# An antibody Fv against a phage tail assembly protein

The starting antibody covers a helical face of its target, a phage tail assembly protein from Pasteurellaceae, along with the acidic loop that follows. All structures and binding outcomes here are computed, not measured.

Target sequence: MKKTDPNVTTVKLKAGIVRGEQTITEIQVRKPNIQALKGLKLLDLMQSDVNSIITLLPRITQPMLNKSDIDRLDVADFTKLTGAVFEVMNLNEDDTDSEDDSGKSDSSLIA

Starting Fv: VH: QVQLVQSGAEVKKPGASVKVSCKASGYTFIYYRTHWVRQAPGQGLEWMGYINHVIERVKYNEKFKGKATMTSDTSASTAYMELSSLRSDDTAVYYCARNHIMLRGMDYWGQGTTVTVSS VL: DIVMTQSPSTLSASVGDRVTITCKASQSISRNLAWYQQKPGKAPKLLISDASTLQSGVPSRFSGSGSGTEFTLTISSLQPDDFATYFCQQDYSLPWTFGQGTKLEIK

Predicted complex (target, then binder):
């Protein structure tokens, strides 16, 4: 049985976030509720407004990204997190289905 | 300037395969889905599926499951579609197009790739 | 699959005419409808999304309306550049489907 939550997207970070001796390389991004969107404009998020994305990320990430984490974030990883925000916020309900067709993936999961 | 540039025309025999590429530039590739749409000669448009590059999730039109395989290389901002076991009725122009994950409508299209299948 | 039916299939008109193209869905698609323009040998161009939202760079003589099952594309005063084939497309439910097209020809 799959444990896929359609309201959550897992992002694999390239550089990751260093906390002590550990480097966090996987972040779950959850679909925001209205409370999480307080003070934000949907248009700003859709336009990839950096300040809006920075404000939203701590509210919807697990492990929670704090301000220090975000301030040190590699630009490529920030872009991935922004893409995950779009994924969990998309208005097309068809994107929330579980793993779909058996088409080939370019990435080798375990290699 | 947003561009989707597709690979060149292909002439194939029945039973062969073809892989069409769609290279994106001028935008952040992973913020958009890439769609594939075909148009047989003198016919209308037919949606084949899309790929979400963030999680590499593909949604196929059931008609094309097993015929089409959609993949991407995010480091090269390039989407691919491979057509297998080609038949003469696979002769068409194949377009890639993008749509923003949070929006609707395919707002930019590639120039199209003509695939001709003849014996 | 949701069937999209356009009418008319072919429309002859003159520069300056007002034309209307109709698109009917086989079930309600809310406002999840787009209109595309295609000229011979060219890729489709998005004109309208969400039934009535005009895309950037599209002339204001184009407008869309409707919801549910019936939608219209209107060109208020035809220009020479508007002679093309027009497609509606639903993006309410997979698979996304297009209407069969309406060819707009010079009279």

Numbering runs sequentially along each chain, without an antibody numbering scheme. Each candidate is built on and compared with the template, the best design so far, and its substitutions carry forward only if it becomes the new template.

## The helical face and acidic loop

Does heavy-chain Y50→H + E56→Q + R57→N improve binding to the target?

Prediction: No, a large regression. Heavy-chain Y50 and R57 only graze the loop around target D95, and heavy-chain E56 has no stable partner. The candidate cannot be placed reliably, and these sparse contacts do not explain why.

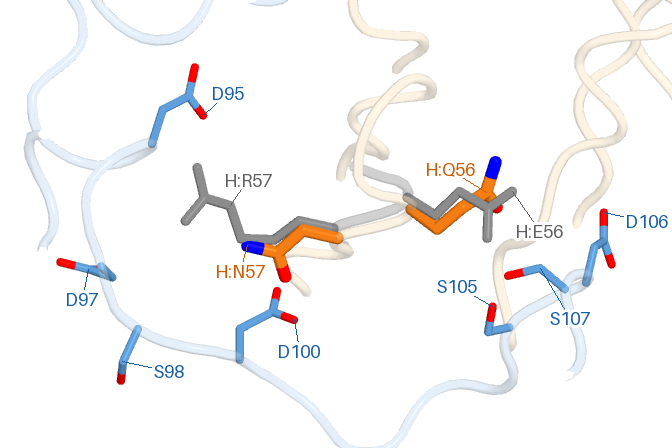
Heavy-chain R57→N + E56→Q overlaid on the template's pose near target D95, D97 and S107, with old side chains gray, new ones orange and target residues blue. Dashes in these pictures mark polar contacts in a single prediction; only those that persist from model to model count as bonds in the text.

Should I expect heavy-chain Y31→L + Y50→N + R57→G to leave binding intact, or change it?

Prediction: Change it, much for the worse. Heavy-chain Y31 lies against target T79, T82, G83 and F86. Leucine may cover this patch less well than a flat ring, but the candidate has no dependable pose and the other substitutions could contribute.

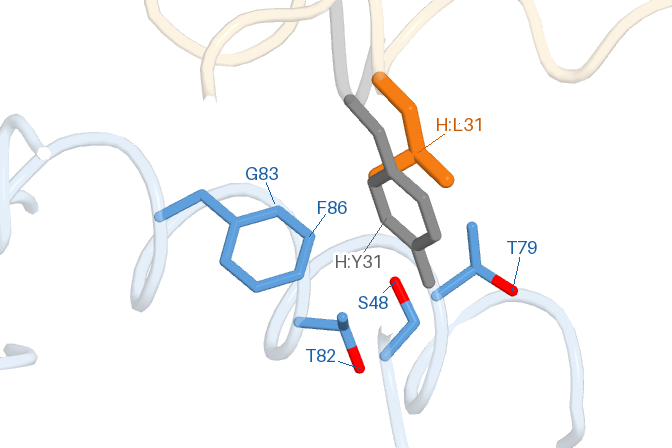
Heavy-chain Y31→L beside target T79, T82, G83 and F86.

Is the interaction likely to be reinforced by heavy-chain R33→Q + V54→H?

Prediction: No, likely undermined. Heavy-chain R33 forms a salt bridge with target D95, and heavy-chain V54 rests on target G83. Glutamine lacks the charge and histidine may crowd the helix, though their placement is uncertain.

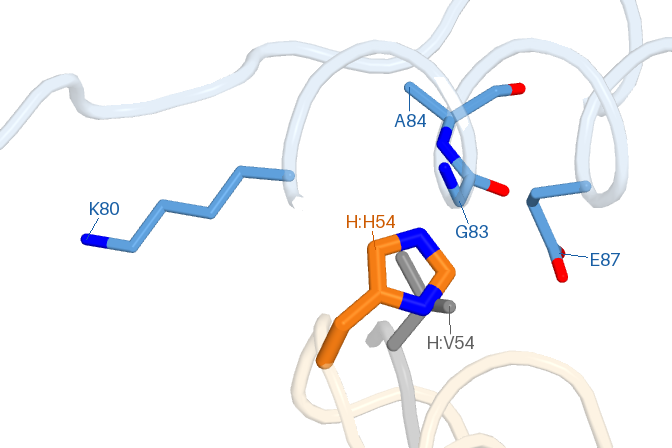
Heavy-chain V54→H near target K80, G83, A84 and E87.

Does heavy-chain R104→F + light-chain L94→N represent an improvement?

Prediction: No; binding is about the same. Heavy-chain 104 trades a hydrogen bond to the target L91 backbone for packing against target N92. Light-chain 94 loosens its contact with target D94, while heavy-chain V54 gains one with target A84. These changes may offset each other.

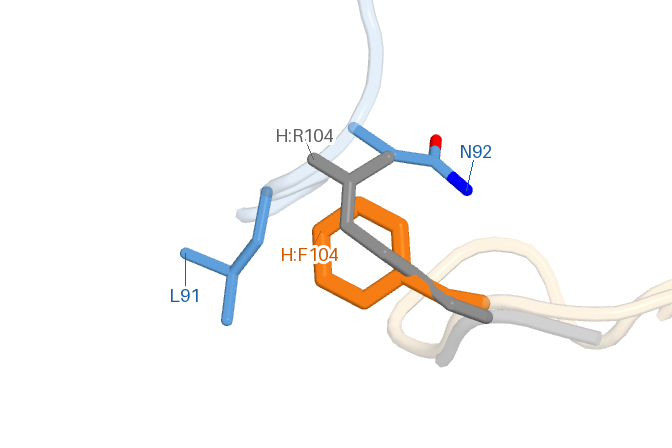
Heavy-chain R104→F beside target L91 and N92.

Should I expect heavy-chain I30→Q + V54→H + R57→L to preserve binding, or change it?

Prediction: Change it, greatly for the worse. Heavy-chain I30 and V54 present nonpolar side chains to target T79, K80 and G83. Polar replacements may fit poorly there, but no clear pose emerges, and the effect of losing heavy-chain R57 cannot be separated.

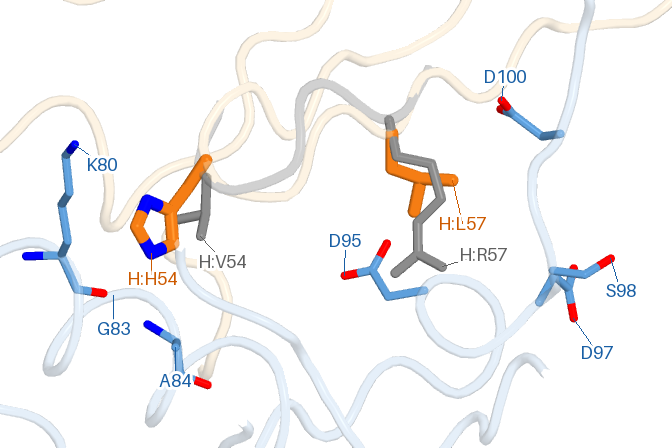
Heavy-chain R57→L + V54→H overlaid on the template's pose near target G83, A84, D95 and D97.

Is the interaction likely to be reinforced by heavy-chain Y31→F + H100→F + light-chain Y92→N?

Prediction: Yes, likely reinforced. Heavy-chain F31 keeps the tyrosine's contacts, and heavy-chain F100 meets target F86 as histidine did. Light-chain N92 brushes target D94, where tyrosine had no lasting contact. Less polar rings plausibly suit the surface around target F86, although no substitution is tested alone. This candidate becomes the template.

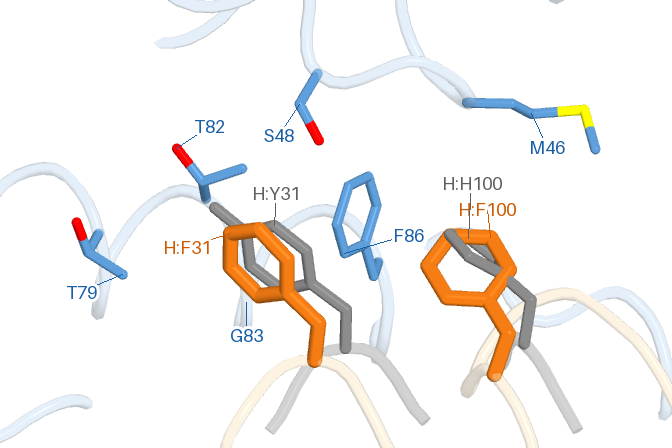
Heavy-chain Y31→F + H100→F near target M46, T82 and F86.

## Around the edges of the helix

Does heavy-chain F31→H + E56→T + light-chain L94→T improve binding?

Prediction: No, a large regression. In the template, heavy-chain F31 covers the helix, heavy-chain E56 meets target S107 and I110, and light-chain L94 has no regular partner. The candidate's position is unresolved; a smaller, more polar ring at heavy-chain 31 is one possible cause.

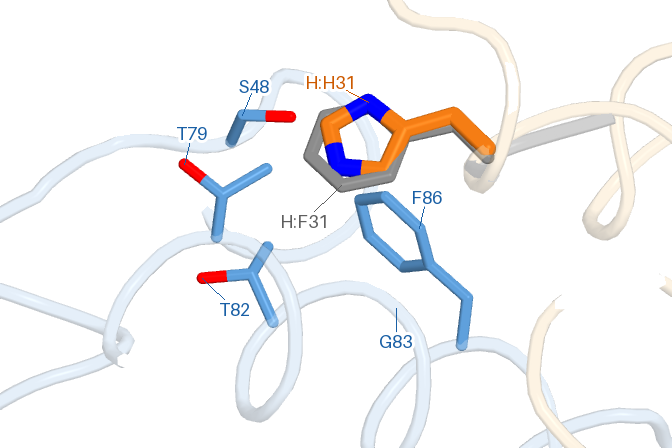
Heavy-chain F31→H overlaid on the template's pose beside target T79, T82, G83 and F86.

Should I expect heavy-chain R33→K + G105→P to leave binding intact, or change it?

Prediction: Leave it roughly intact. Heavy-chain R33 only skims target N90 and D95 in this template. In a shifted pose, lysine forms a salt bridge with target D95, without evident net benefit. Neither glycine nor proline at heavy-chain 105 holds a target contact.

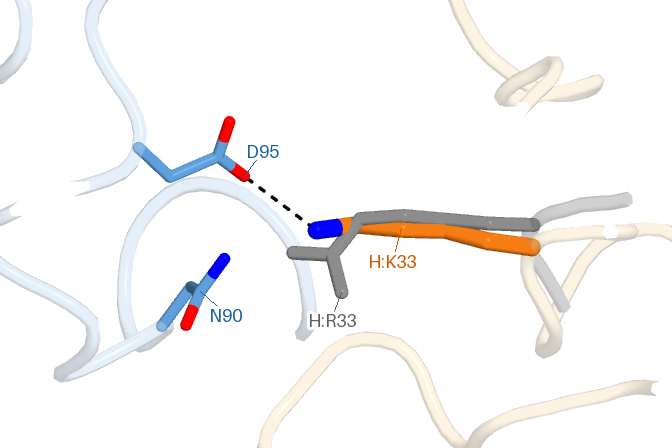
Heavy-chain R33→K near target N90 and D95.

Is the interaction likely to be reinforced by heavy-chain I55→V + R104→G + light-chain N92→I?

Prediction: No, likely undermined. Heavy-chain I55 sits against target T9 and E87, heavy-chain R104 meets target N92, and light-chain N92 grazes target D94. Shortening the heavy-chain side chains may sacrifice packing, but there is no trustworthy pose to confirm this.

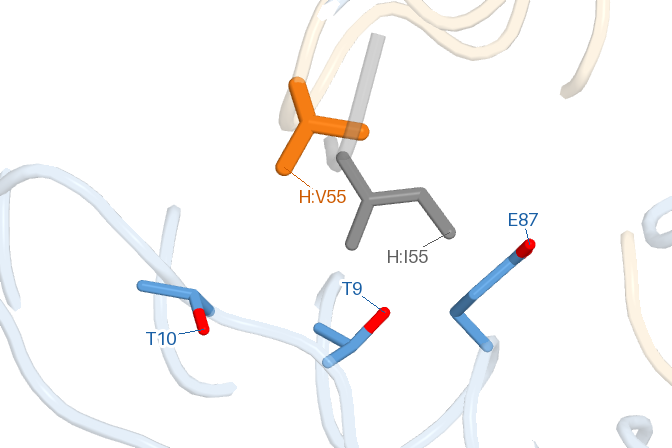
Heavy-chain I55→V near target T9, T10 and E87.

Does heavy-chain T28→I + I55→S represent an improvement?

Prediction: Yes, a large improvement. Heavy-chain 55 exchanges packing against target T9 and E87 for side-chain and backbone hydrogen bonds to E87. The pose shifts, and the backbones of heavy-chain H53 and V54 also bond to that glutamate. Small, polar serine probably lets the loop gather around the carboxylate; heavy-chain 28 only brushes target T79 either way, though it may contribute.

The predicted gain comes despite lost hydrogen bonds from heavy-chain N52 and K59, and lost packing between heavy-chain L103 and target M46. This candidate becomes the template.

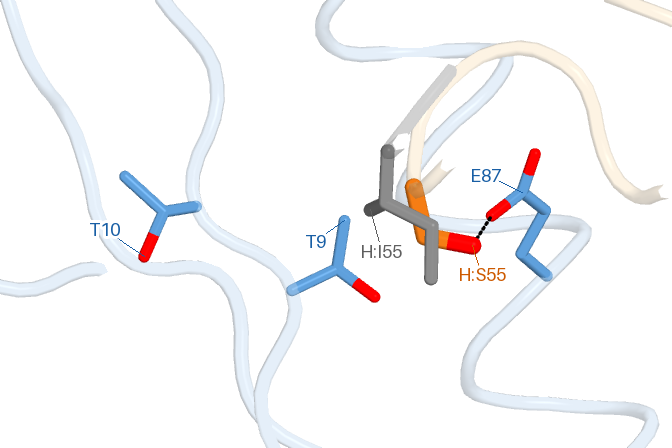
Heavy-chain I55→S near target T9, T10 and E87.

Should I expect heavy-chain F31→I + R33→Y to preserve binding, or change it?

Prediction: Change it, much for the worse. The substitutions remove the ring lying on the helix and the arginine now hydrogen-bonded to the target N90 backbone. Either loss could explain why no convincing pose results.

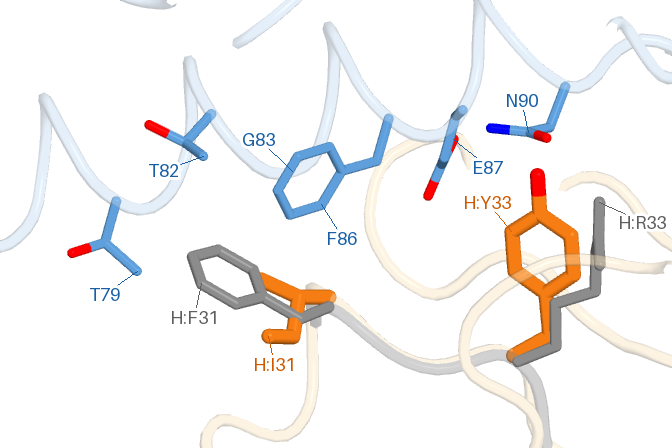
Heavy-chain F31→I + R33→Y overlaid on the template's pose near target T79, F86 and N90.

## The heavy-chain loops facing target F86 and E87

Is the interaction likely to be reinforced by heavy-chain R33→N + S55→I + I101→V?

Prediction: No, likely severely undermined. Heavy-chain I55 returns to target T9, and the bonds from heavy-chain 53–55 to target E87 disappear as the pose moves. Heavy-chain N33 only grazes target N90 and N92. Heavy-chain V101 keeps target F86 and gains a backbone bond to target L91, while heavy-chain R57 forms a salt bridge with target E87. The new bonds apparently cannot compensate, supporting a role for serine.

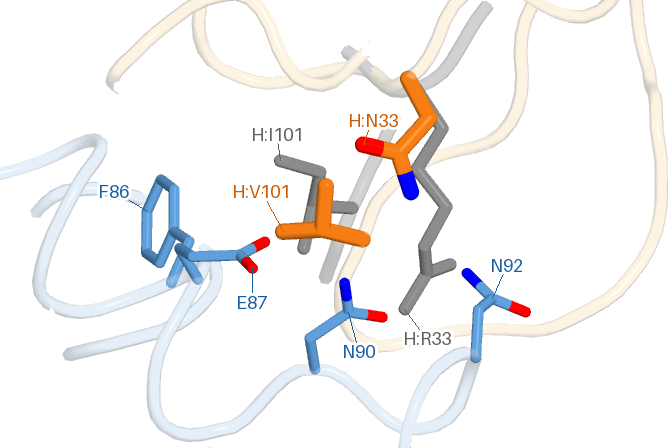
Heavy-chain I101→V + R33→N near target F86, E87, N90 and N92.

Does heavy-chain R57→S + F100→H + I101→V improve binding?

Prediction: No, a regression. Heavy-chain R57 bonds to the backbone of target D5, P6 and V8, whereas serine finds no stable partner in the altered pose. Heavy-chain H100 and V101 still meet target F86, but a more polar ring and a shorter side chain may cover it less well. The causes cannot be separated.

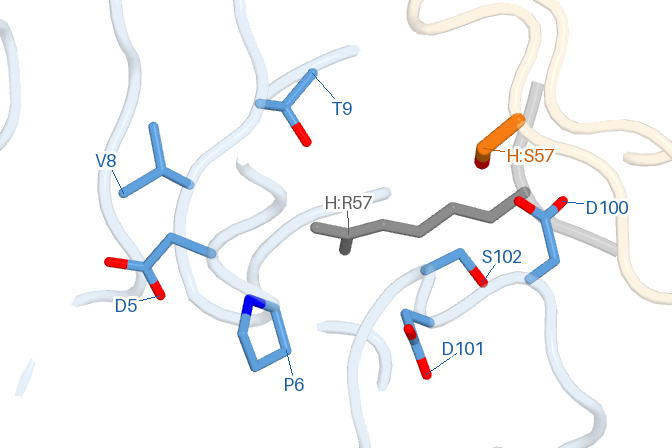
Heavy-chain R57→S near target D5, P6, V8 and D101.

Should I expect heavy-chain E56→D + R57→F to leave binding intact, or change it?

Prediction: Change it, greatly for the worse. Heavy-chain F57 loses arginine's hydrogen bonds and lies against target E99 and D100; heavy-chain 56, previously free, brushes target D100. As the pose shifts, heavy-chain H53 and V54 lose their bonds to target E87, suggesting that the disturbance spreads along the loop.

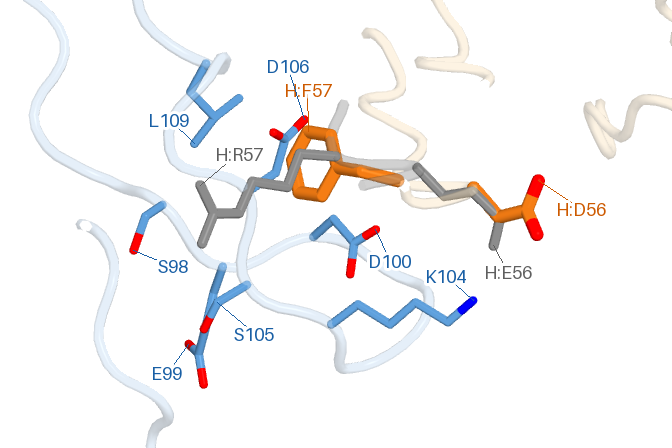
Heavy-chain R57→F + E56→D near target S98, E99 and D100.

Is the interaction likely to be reinforced by heavy-chain I28→L + V54→H?

Prediction: No, likely severely undermined. Heavy-chain I28 scarcely reaches target T79, while heavy-chain V54 nestles against target G83, A84 and E87. Crowding by histidine therefore seems the likelier cause, although the candidate cannot be positioned with confidence.

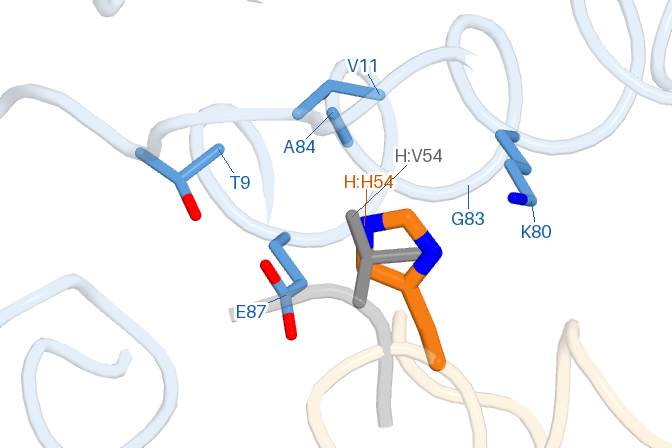
Heavy-chain V54→H beside target G83, A84 and E87.

Does heavy-chain V54→N + F100→K represent an improvement?

Prediction: No, a large regression. In a changed pose, heavy-chain N54 keeps its backbone bond to target E87 and bonds to the target K80 backbone, but loses valine's packing. Heavy-chain K100 leaves target F86 and merely skims target M46 and S48. Polar groups seem poor replacements for these nonpolar contacts.

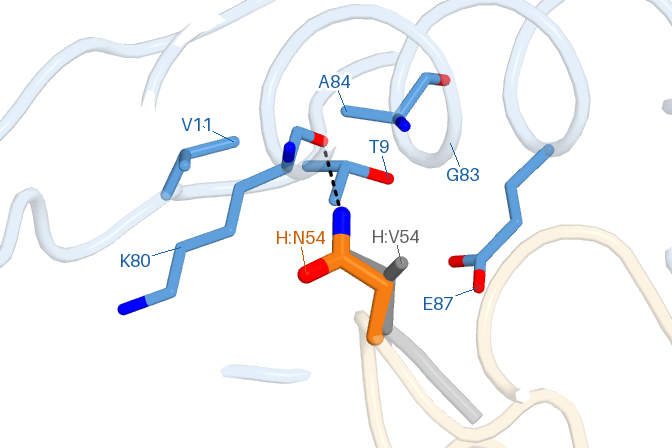
Heavy-chain V54→N near target K80, G83, A84 and E87.

Should I expect heavy-chain N52→K + R57→H to preserve binding, or change it?

Prediction: Leave it roughly intact. Heavy-chain K52 rests against target E87 as asparagine did. The pose shifts, heavy-chain H57 holds none of arginine's contacts, and heavy-chain I101 loses target N90. The contacts do not explain this tolerance, but the arginine appears replaceable in this combination.

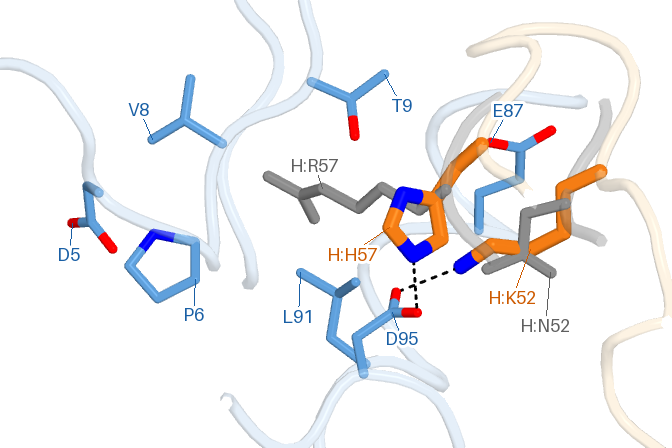
Heavy-chain R57→H + N52→K near target D5, P6, V8 and E87.

## The whole interface

The best design carries heavy-chain T28→I + Y31→F + I55→S + H100→F and light-chain Y92→N. It is predicted to bind far better than the starting Fv, with moderate confidence in the modelled interface.

Final Fv: VH: QVQLVQSGAEVKKPGASVKVSCKASGYIFIFYRTHWVRQAPGQGLEWMGYINHVSERVKYNEKFKGKATMTSDTSASTAYMELSSLRSDDTAVYYCARNFIMLRGMDYWGQGTTVTVSS VL: DIVMTQSPSTLSASVGDRVTITCKASQSISRNLAWYQQKPGKAPKLLISDASTLQSGVPSRFSGSGSGTEFTLTISSLQPDDFATYFCQQDNSLPWTFGQGTKLEIK

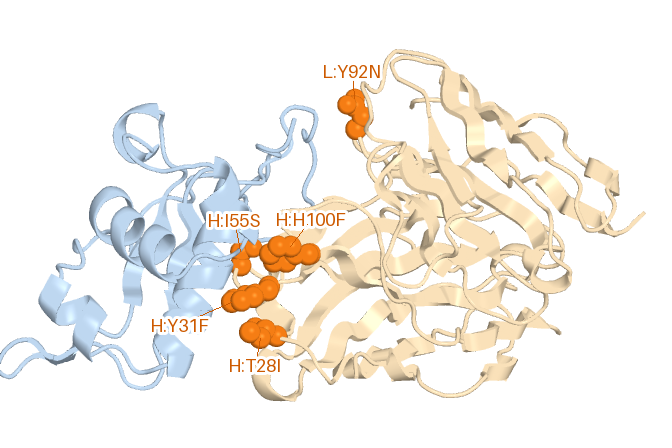
The final complex, with the target pale blue, the binder pale orange and side chains that differ from the start as orange spheres.

The predictions favor an interface carried by the heavy chain, with nonpolar cover for the target helix: I30 against target T79 and K80, phenylalanines at 31 and 100 around target F86, and I101 and M102 alongside. They also favor compact heavy-chain V54 against target G83 and A84, and heavy-chain S55, whose hydroxyl joins the loop backbone in holding target E87.

At the margins, heavy-chain R33 and R57 bond to the target backbone, although lysine at 33 and histidine at 57 are each tolerated in one combination. Because substitutions always come in groups, warnings about single positions remain inferences. The predictions favor avoiding polar or nonaromatic replacements at heavy-chain 31 and 100, bulky or polar ones at 54, loss of positive charge at 33, and changes that pull the 53–55 loop away from target E87.